User: My target is S-adenosylmethionine decarboxylase proenzyme from Candidatus Daviesbacteria, possibly just one domain: MAAGRFHLIIDIRSIKKEILTDEQRLSNFLVSLPPIIDMSILAGPVIAQGIPENPGLSGFVIIDYSHISVHTFTEHGQAQIDIFSCKDFDQEKAIAATLDYCQVTRDKAVTQVVGWK

The starting nanobody is: QVQLVETGGGLVQPGGSLRLSCAASGFTFSESIMGWARQVPGKGLEWVSYINDKGRISYQDSVKGRFTISRDNAKSTVYLQMNSLKPEDTAVYYCATIDTSPKGYPLKYSWGQGTQVTVSS

Predicted complex (target, then binder):
Amino acid sequence: MAAGRFHLIIDIRSIKKEILTDEQRLSNFLVSLPPIIDMSILAGPVIAQGIPENPGLSGFVIIDYSHISVHTFTEHGQAQIDIFSCKDFDQEKAIAATLDYCQVTRDKAVTQVVGWK
Amino acid sequence: QVQLVETGGGLVQPGGSLRLSCAASGFTFSESIMGWARQVPGKGLEWVSYINDKGRISYQDSVKGRFTISRDNAKSTVYLQMNSLKPEDTAVYYCATIDTSPKGYPLKYSWGQGTQVTVSS
């Protein structure tokens, strides 16, 4: 029996720099998203600033069915959100919460569902 | 009309405890995501804890092990038990609900008026 695999990648563009550098806002997002998709936090959030050659924020939280990660890229106005879970979750709620965090409309997002057998 | 009313704030010494309550009306409480946030003057809002309709809970890392969120659907009330309080916990605490309806974007938040918690010698 293979473990379930539900993996959503969300790439967001055209994000204001003030959002991409706001550690408290990123922490708030990582705390709020798990209950929105019916998950609980096991560990984190952990947030780190990027190096000068790749400026931005990285955040990570372990949830009861795997993890959520976020990486922001201040020089490109972009963020990458990865939700990996062995339990199915409401992808539209995850996308909505991510758009709310990024303060952009849906047309600024590219989403992919990564399937495994 | 959504109404959220917080009670239970006050002055407490470091190491002490407080229990916040939030009475809710104007929406289907049993199907809601409820949370607590706090605001230190001059700083951004910090989400402290959430509880969804199925009892899934999140805590901000700085309060894990010290704060406990709970809900009583029969009383339409959410609680925050705050133990081992530190001066850094001094803030106005707000009860909140998040509307994640199927139309979903942007998320809609409703807020209480807040209750002051002061942790000081």
């Amino acid at each position: 029996m293979a473990a379930g695999r539900f993996h959503l990648i969300i790439d967001i563009r055209s994000i204001k720099k003030e959002i991409l550098t706001d550690e408290q806002r990123l922490s708030n997002f990582l705390v709020s998203l798990p209950p929105i998709i019916d998950m609980s936090i096991l560990a984190g959030p952990v947030i780190a600033q990027g190096i000068p050659e790749n400026p931005g924020l990285s955040g990570f939280v372990i949830i009861d069915y795997s993890h959520i990660s976020v990486h922001t890229f201040t020089e490109h106005g972009q963020a990458q959100i990865d939700i990996f879970s062995c339990k199915d979750f409401d992808q539209e709620k995850a996308i909505a919460a991510t758009l709310d965090y990024c303060q952009v409309t849906r047309d600024k997002a590219v989403t992919q569902v990564v399937g495994w057998k | 009309q959504v109404q959220l009313v917080e009670t239970g704030g006050g002055l407490v010494q470091p190491g002490g405890s407080l229990r916040l309550s939030c009475a809710a009306s104007g929406f289907t409480f049993s199907e809601s995501i409820m949370g607590w946030a706090r605001q230190v003057p001059g700083k951004g809002l910090e989400w402290v804890s959430y509880i969804n309709d199925k009892g899934r809970i999140s805590y901000q890392d700085s309060v894990k092990g010290r704060f406990t969120i709970s809900r009583d659907n029969a009383k339409s009330t959410v609680y925050l038990q705050m133990n081992s309080l530190k001066p850094e916990d001094t803030a106005v605490y707000y009860c909140a609900t998040i509307d994640t309806s199927p139309k979903g974007y942007p998320l809609k938040y409703s807020w209480g008026q807040g209750t002051q918690v002061t942790v000081s010698s």

How does it sit?

Expert: Numbering each chain sequentially, the nanobody's CDR2 lies across target residues Val31 to Ile41, with salt bridges to Asp38 and Asp64. CDR3 rests on the target helix running from Lys93 to Asp100, and the framework hydrogen-bonds to the target's Ser27, Asn28 and Gly44. Every structure and binding outcome here is predicted from a modeled interface, not measured.

User: What does Y105E do?

Expert: The binder's Tyr105 rests on the target's Ala96 and Leu99. The mutation is computed to be neutral and is not kept. Glutamate only grazes them, but the binder's Pro106 settles against target Leu99 and Asp100, perhaps compensating.

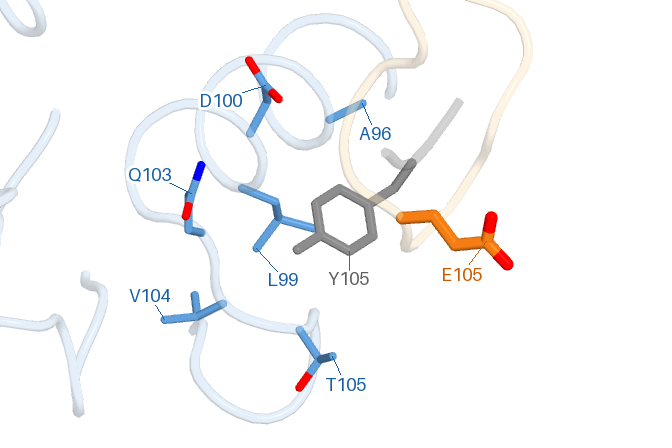
Y105E near target Ala96 and Leu99, with the old side chain gray, the new one orange and target residues blue. Here and below, any dashes link polar atoms that lie close in one sampled model; the discussion ignores those that don't recur across predictions.

User: And S58Y/L107W?

Expert: The binder's Ser58 hydrogen-bonds to the target's Val31 backbone and touches Val31, Pro35 and Ile41, while Leu107 meets target Ala97 and Asp100. The calculation disfavors the pair. Tryptophan reaches target Ile36, Lys93, Ala96 and Ala97, but tyrosine loses Pro35, and framework bonds to target Ser27 and Asn28 disappear. The added bulk may shift the nanobody.

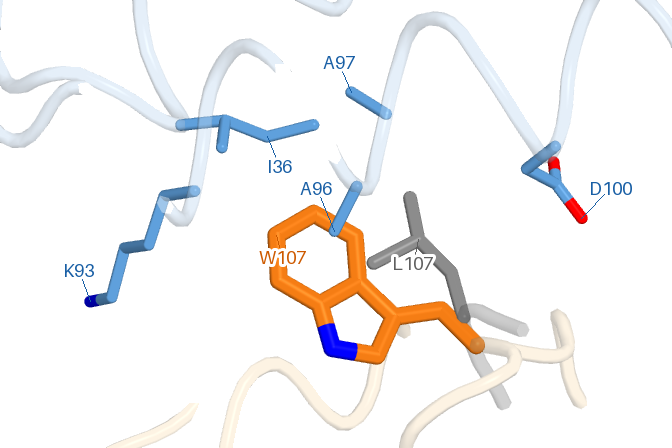
L107W with target Ile36, Lys93, Ala96 and Ala97.

User: What about P106R?

Expert: The binder's Pro106 only brushes target Asp100. Arginine is computed to be favorable and enters the working design. It hardly touches the target, but neighboring Tyr105 gains target Ile95, so removing the rigid proline may let the loop seat better.

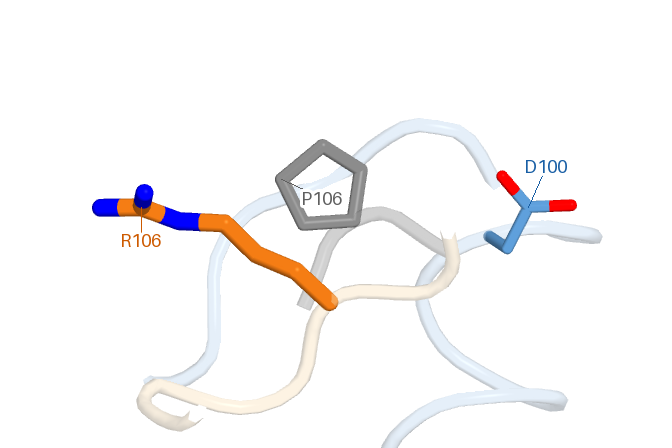
P106R near target Asp100.

User: Then Y105G?

Expert: The binder's Tyr105 now hydrogen-bonds to target Glu92 and also lies against the target's Ile95, Ala96, Leu99 and Arg106. Glycine is disfavored by the calculation. Only a faint Ala96 contact survives, suggesting the ring now fills a useful patch.

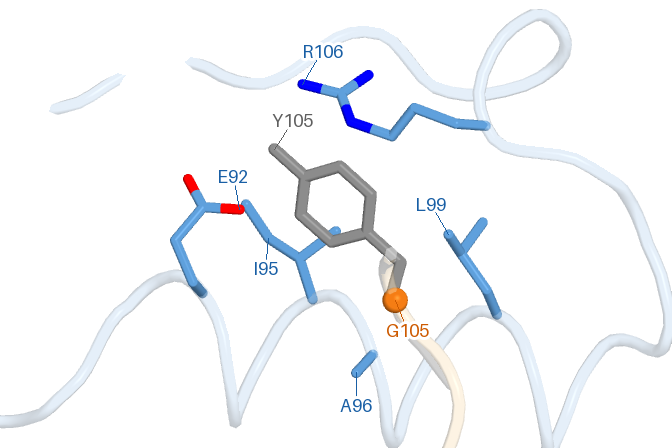
Y105G with target Glu92, Ile95, Ala96, Leu99 and Arg106.

User: How does Y109E fare?

Expert: The binder's Tyr109 touches target Asp100 and hydrogen-bonds to it. This mutation is computed to be unfavorable. Glutamate finds no lasting contact, plausibly because the two acids repel, and the framework's bonds to target Asn28 go too.

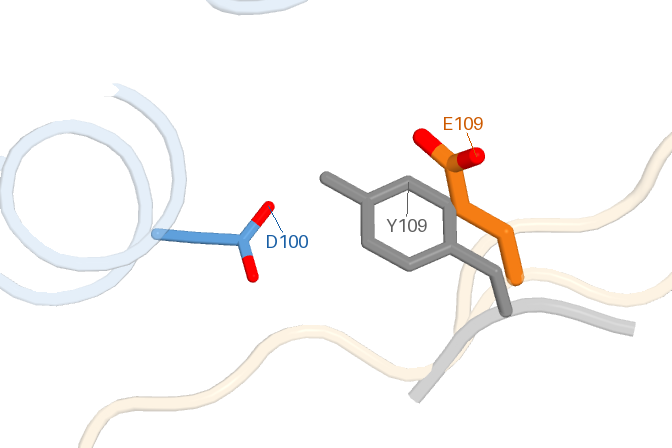
Y109E beside target Asp100.

User: And I57Y?

Expert: In the working design, the binder's Ile57 only skims target Ser40 and Ile41. The calculation sees no real change, so isoleucine stays. Tyr57 hydrogen-bonds to both through its backbone, which probably needs no particular side chain.

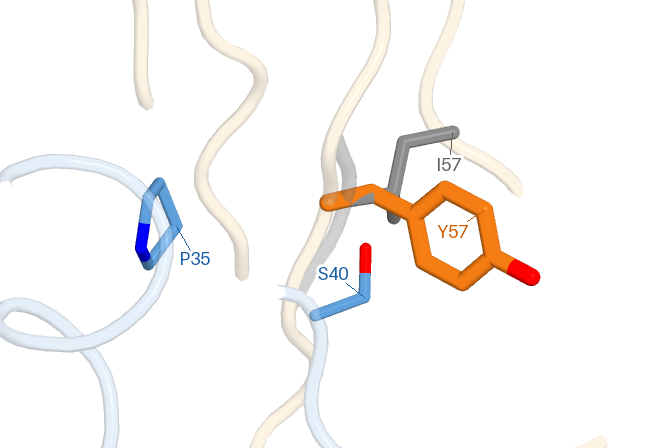
I57Y near target Pro35 and Ser40.

User: What happens with Y109F?

Expert: This removes the hydroxyl from the binder tyrosine that bonds to target Asp100. The calculation disfavors it. Phenylalanine scarcely reaches Asp100, so the hydrogen bond seems to hold the ring there.

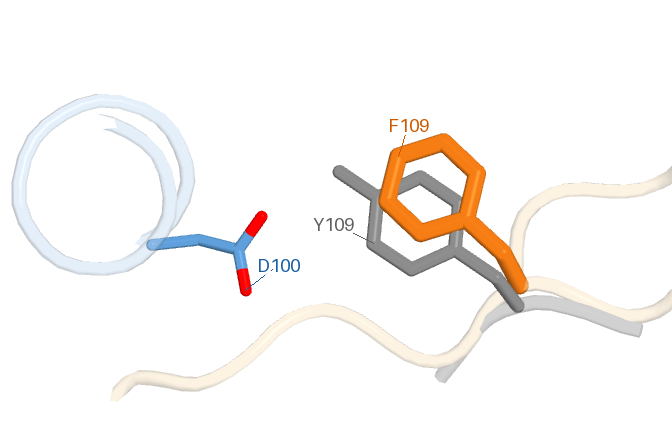
Y109F beside target Asp100.

User: What about I57T/Y105D?

Expert: The binder's Ile57 skims target Ser40 and Ile41, and Tyr105 covers the target patch around Ile95 and Leu99. Together the mutations are computed to be unfavorable. Threonine stays peripheral, while aspartate only grazes Ala96 and Leu99. The lost ring is the likelier cause, though this round cannot separate them.

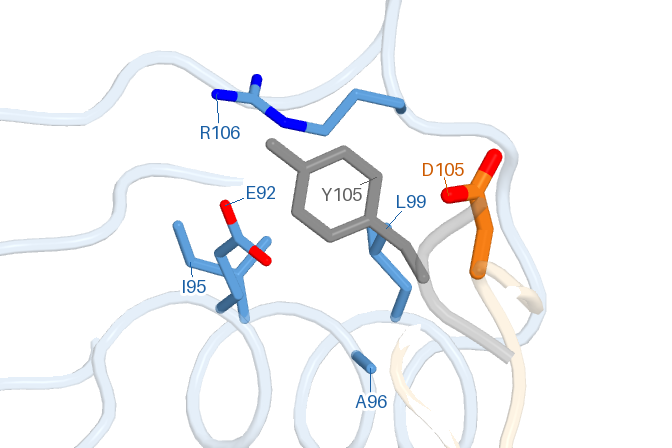
Y105D with target Glu92, Ile95, Ala96 and Leu99.

User: And R56P/S58N?

Expert: The binder's Arg56 touches target Met39, bonds to the Asp38 backbone and forms salt bridges with Asp38 and Asp64. Ser58 bonds to target Val31. The pair is strongly disfavored by the calculation. Proline keeps only Met39, and asparagine moves to target Ser40 and Ile41. Lost charge pairing, a stiffened backbone and the vacated Val31 contact could all contribute.

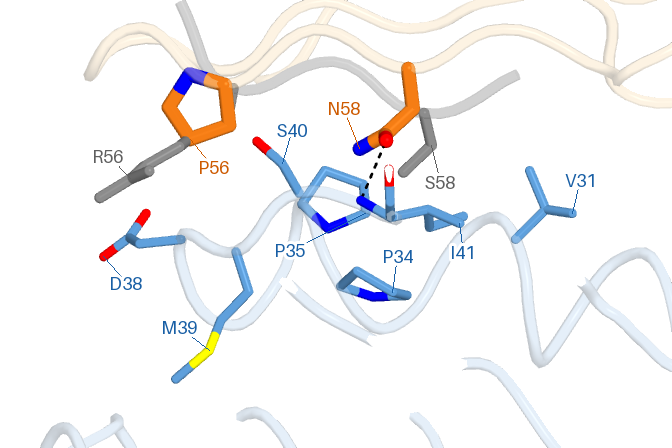
R56P/S58N with target Val31, Asp38, Met39, Ser40 and Ile41.

User: What does I33Y do?

Expert: The binder's Ile33, in CDR1, leans on target Ile36. Tyrosine is computed to be unfavorable. It keeps that contact and adds a hydrogen bond to target Lys93, so the contacts leave the result unexplained.

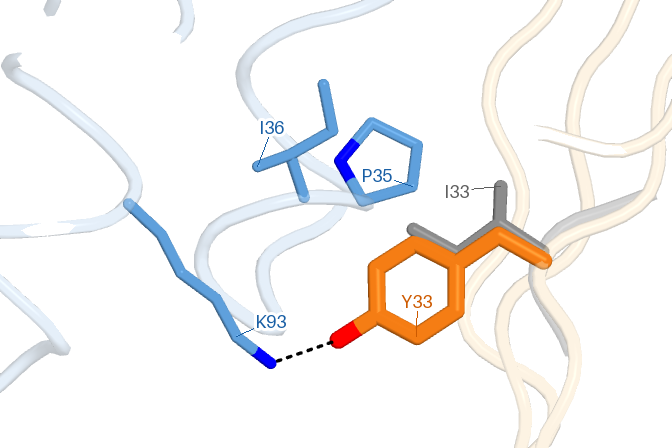
I33Y with target Pro35, Ile36 and Lys93.

User: How about R56K/S58A?

Expert: The binder's Arg56 pairs with target Asp38 and Asp64, and Ser58 sits among target Val31, Pro35 and Ile41. The calculation favors this pair, and both join the working design. Lysine keeps the Asp64 salt bridge, and alanine keeps all three nonpolar neighbors. Despite losing polar bonds, a small methyl group may suit that greasy spot, though neither mutation can be credited alone.

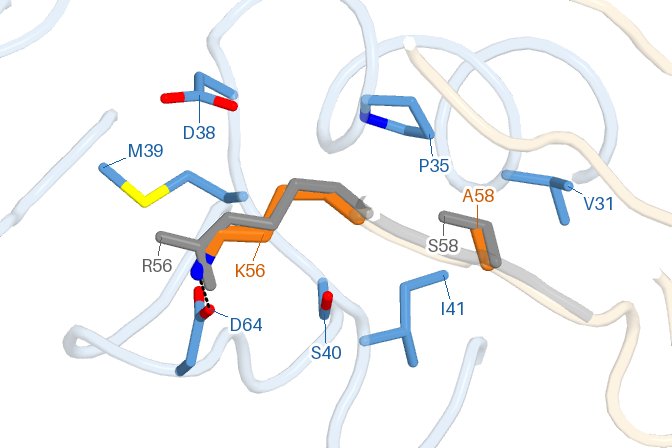
R56K/S58A with target Val31, Pro35, Asp38, Ile41 and Asp64.

User: And Y105D by itself?

Expert: The binder's Tyr105 still spans the target's Glu92, Ile95, Ala96, Leu99 and Arg106. Aspartate is disfavored by the calculation. It touches Leu99 and bonds to the backbone of the target's Arg106, but is probably too short and polar to cover the patch.

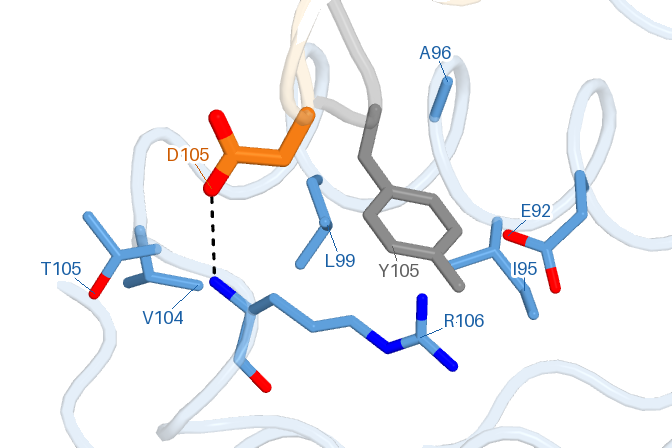
Y105D with target Ile95, Ala96, Leu99 and Arg106.

User: What about L107N?

Expert: The binder's Leu107 lies on target Ala96 and Ala97. This mutation is computed to be strongly unfavorable. Asparagine makes only glancing contacts, and the binder's Ile98 and Tyr109 lose their packing on target Ile36 and Asp100. Leucine likely anchors CDR3 on a surface that offers an amide little.

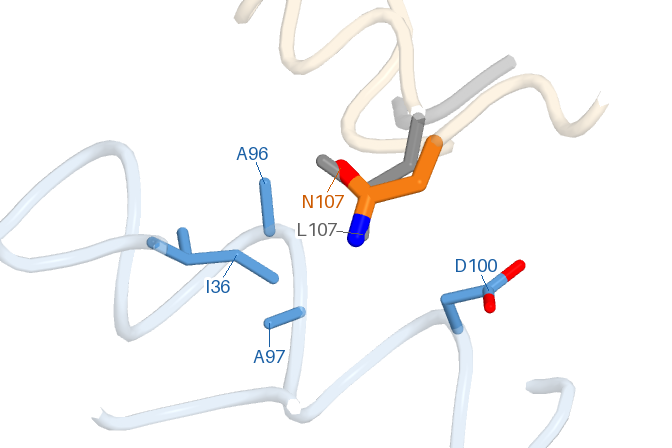
L107N with target Ile36, Ala96, Ala97 and Asp100.

User: Then Y50I?

Expert: The binder's Tyr50 rests against target Ser32 and Pro35. Isoleucine is favored by the calculation and is carried forward. It keeps both and adds target Val31, which the binder's Trp47 now reaches too. A compact hydrophobic side chain seems to fit this helix more closely.

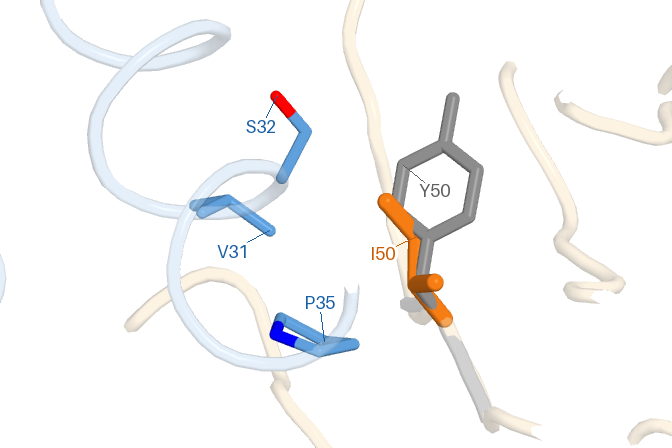
Y50I with target Val31, Ser32 and Pro35.

User: And I57N?

Expert: The backbone of the binder's Ile57 now hydrogen-bonds to target Ser40 and Ile41. Asparagine is computed to be neutral and is not adopted. Both bonds persist, again suggesting that the main chain does the work.

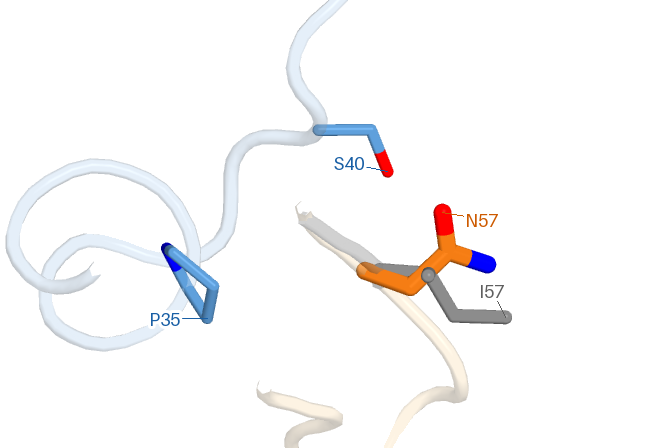
I57N near target Pro35 and Ser40.

User: How does I98V/Y105F fare?

Expert: The binder's Ile98 touches target Ile36, and Tyr105 spans its patch from target Glu92 to Arg106. The calculation disfavors the combination. Valine loses steady contact and phenylalanine retains only Ala96. Either the shorter chain or the missing hydroxyl could loosen CDR3.

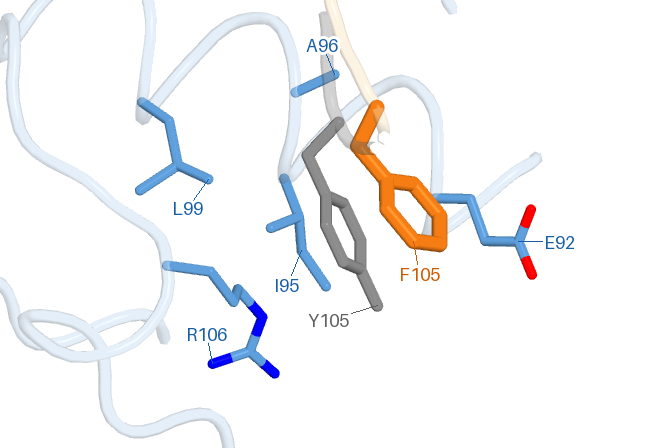
Y105F with target Glu92, Ile95, Ala96 and Leu99.

User: What about Y59P/R106Y?

Expert: The binder's Tyr59 brushes target Val31, Ile41, Gly44 and Pro45, and its Arg106 brushes target Ala96. The computed outcome is essentially unchanged, so neither is kept. Proline stays marginal, while Tyr106 lies on target Ala96, Leu99 and Asp100 and bonds to the target backbone. The binder's Ile98 and Tyr105 lose contacts, possibly canceling the gain.

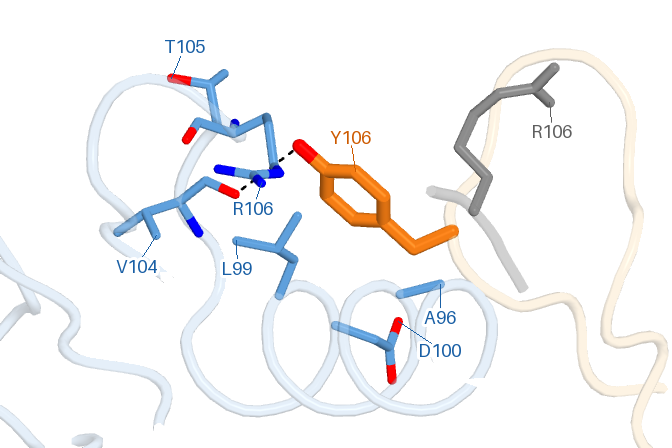
R106Y with target Ala96, Leu99, Asp100 and Val104.

User: And A58V/Y109A?

Expert: The binder's Ala58 nestles among target Val31, Pro35 and Ile41, and Tyr109 bonds to target Asp100. The pair is computed to be unfavorable. Valine adds target Ser40, but Ile57's backbone bonds vanish, and Ala109 has no stable contact. Crowding at 58 and losing Asp100 are both plausible causes.

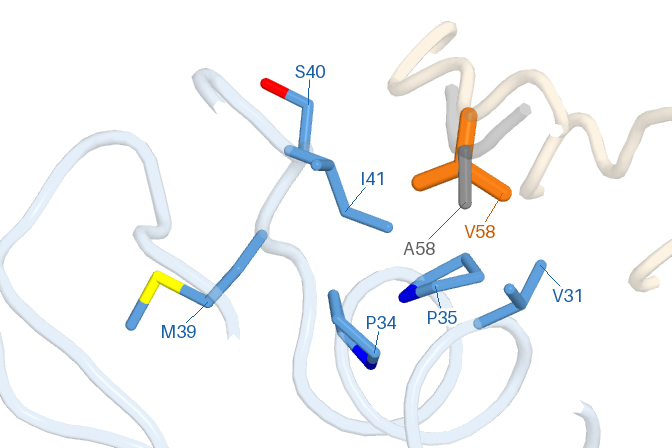
A58V with target Val31, Pro35, Ser40 and Ile41.

User: Which design comes out best, and what does this target want?

Expert: The best carries Y50I/R56K/S58A/P106R and is strongly favored over the start by the calculation, with a confidently modeled interface: QVQLVETGGGLVQPGGSLRLSCAASGFTFSESIMGWARQVPGKGLEWVSIINDKGKIAYQDSVKGRFTISRDNAKSTVYLQMNSLKPEDTAVYYCATIDTSPKGYRLKYSWGQGTQVTVSS

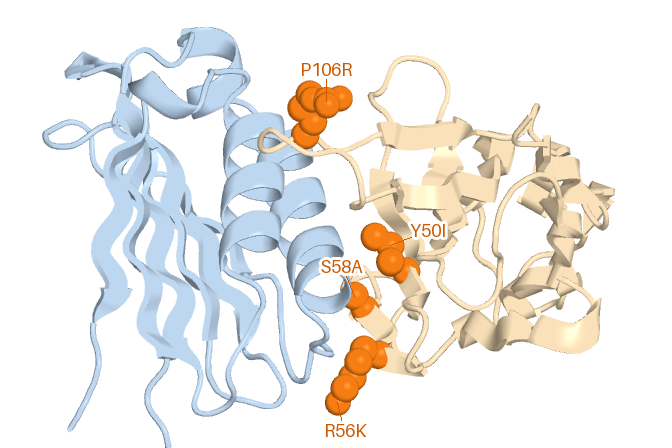
The final complex, with the target pale blue, the binder pale orange and the changed side chains as orange spheres.

In CDR2, the predictions favor compact nonpolar residues against the target's Val31, Pro35 and Ile41: isoleucine at binder position 50 and alanine at 58, the latter seen only alongside Lys56. They favor a positive charge at 56 facing target Asp64. Position 57 appears tolerant, since it bonds through its backbone.

In CDR3, they favor leucine at 107 on target Ala96 and Ala97, and tyrosine at 109 bonding to target Asp100. Arginine is preferred to proline at 106, and with it in place, tyrosine at 105 covers target Ile95 and Leu99. The framework's bonds to target Ser27 and Asn28 also look worth preserving.

The predictions argue against asparagine at 107, replacing Tyr109, shrinking the seated Tyr105 and putting tyrosine at 33. Larger residues at 58 and proline at 56 are suspect too, though they appear only in disfavored pairs.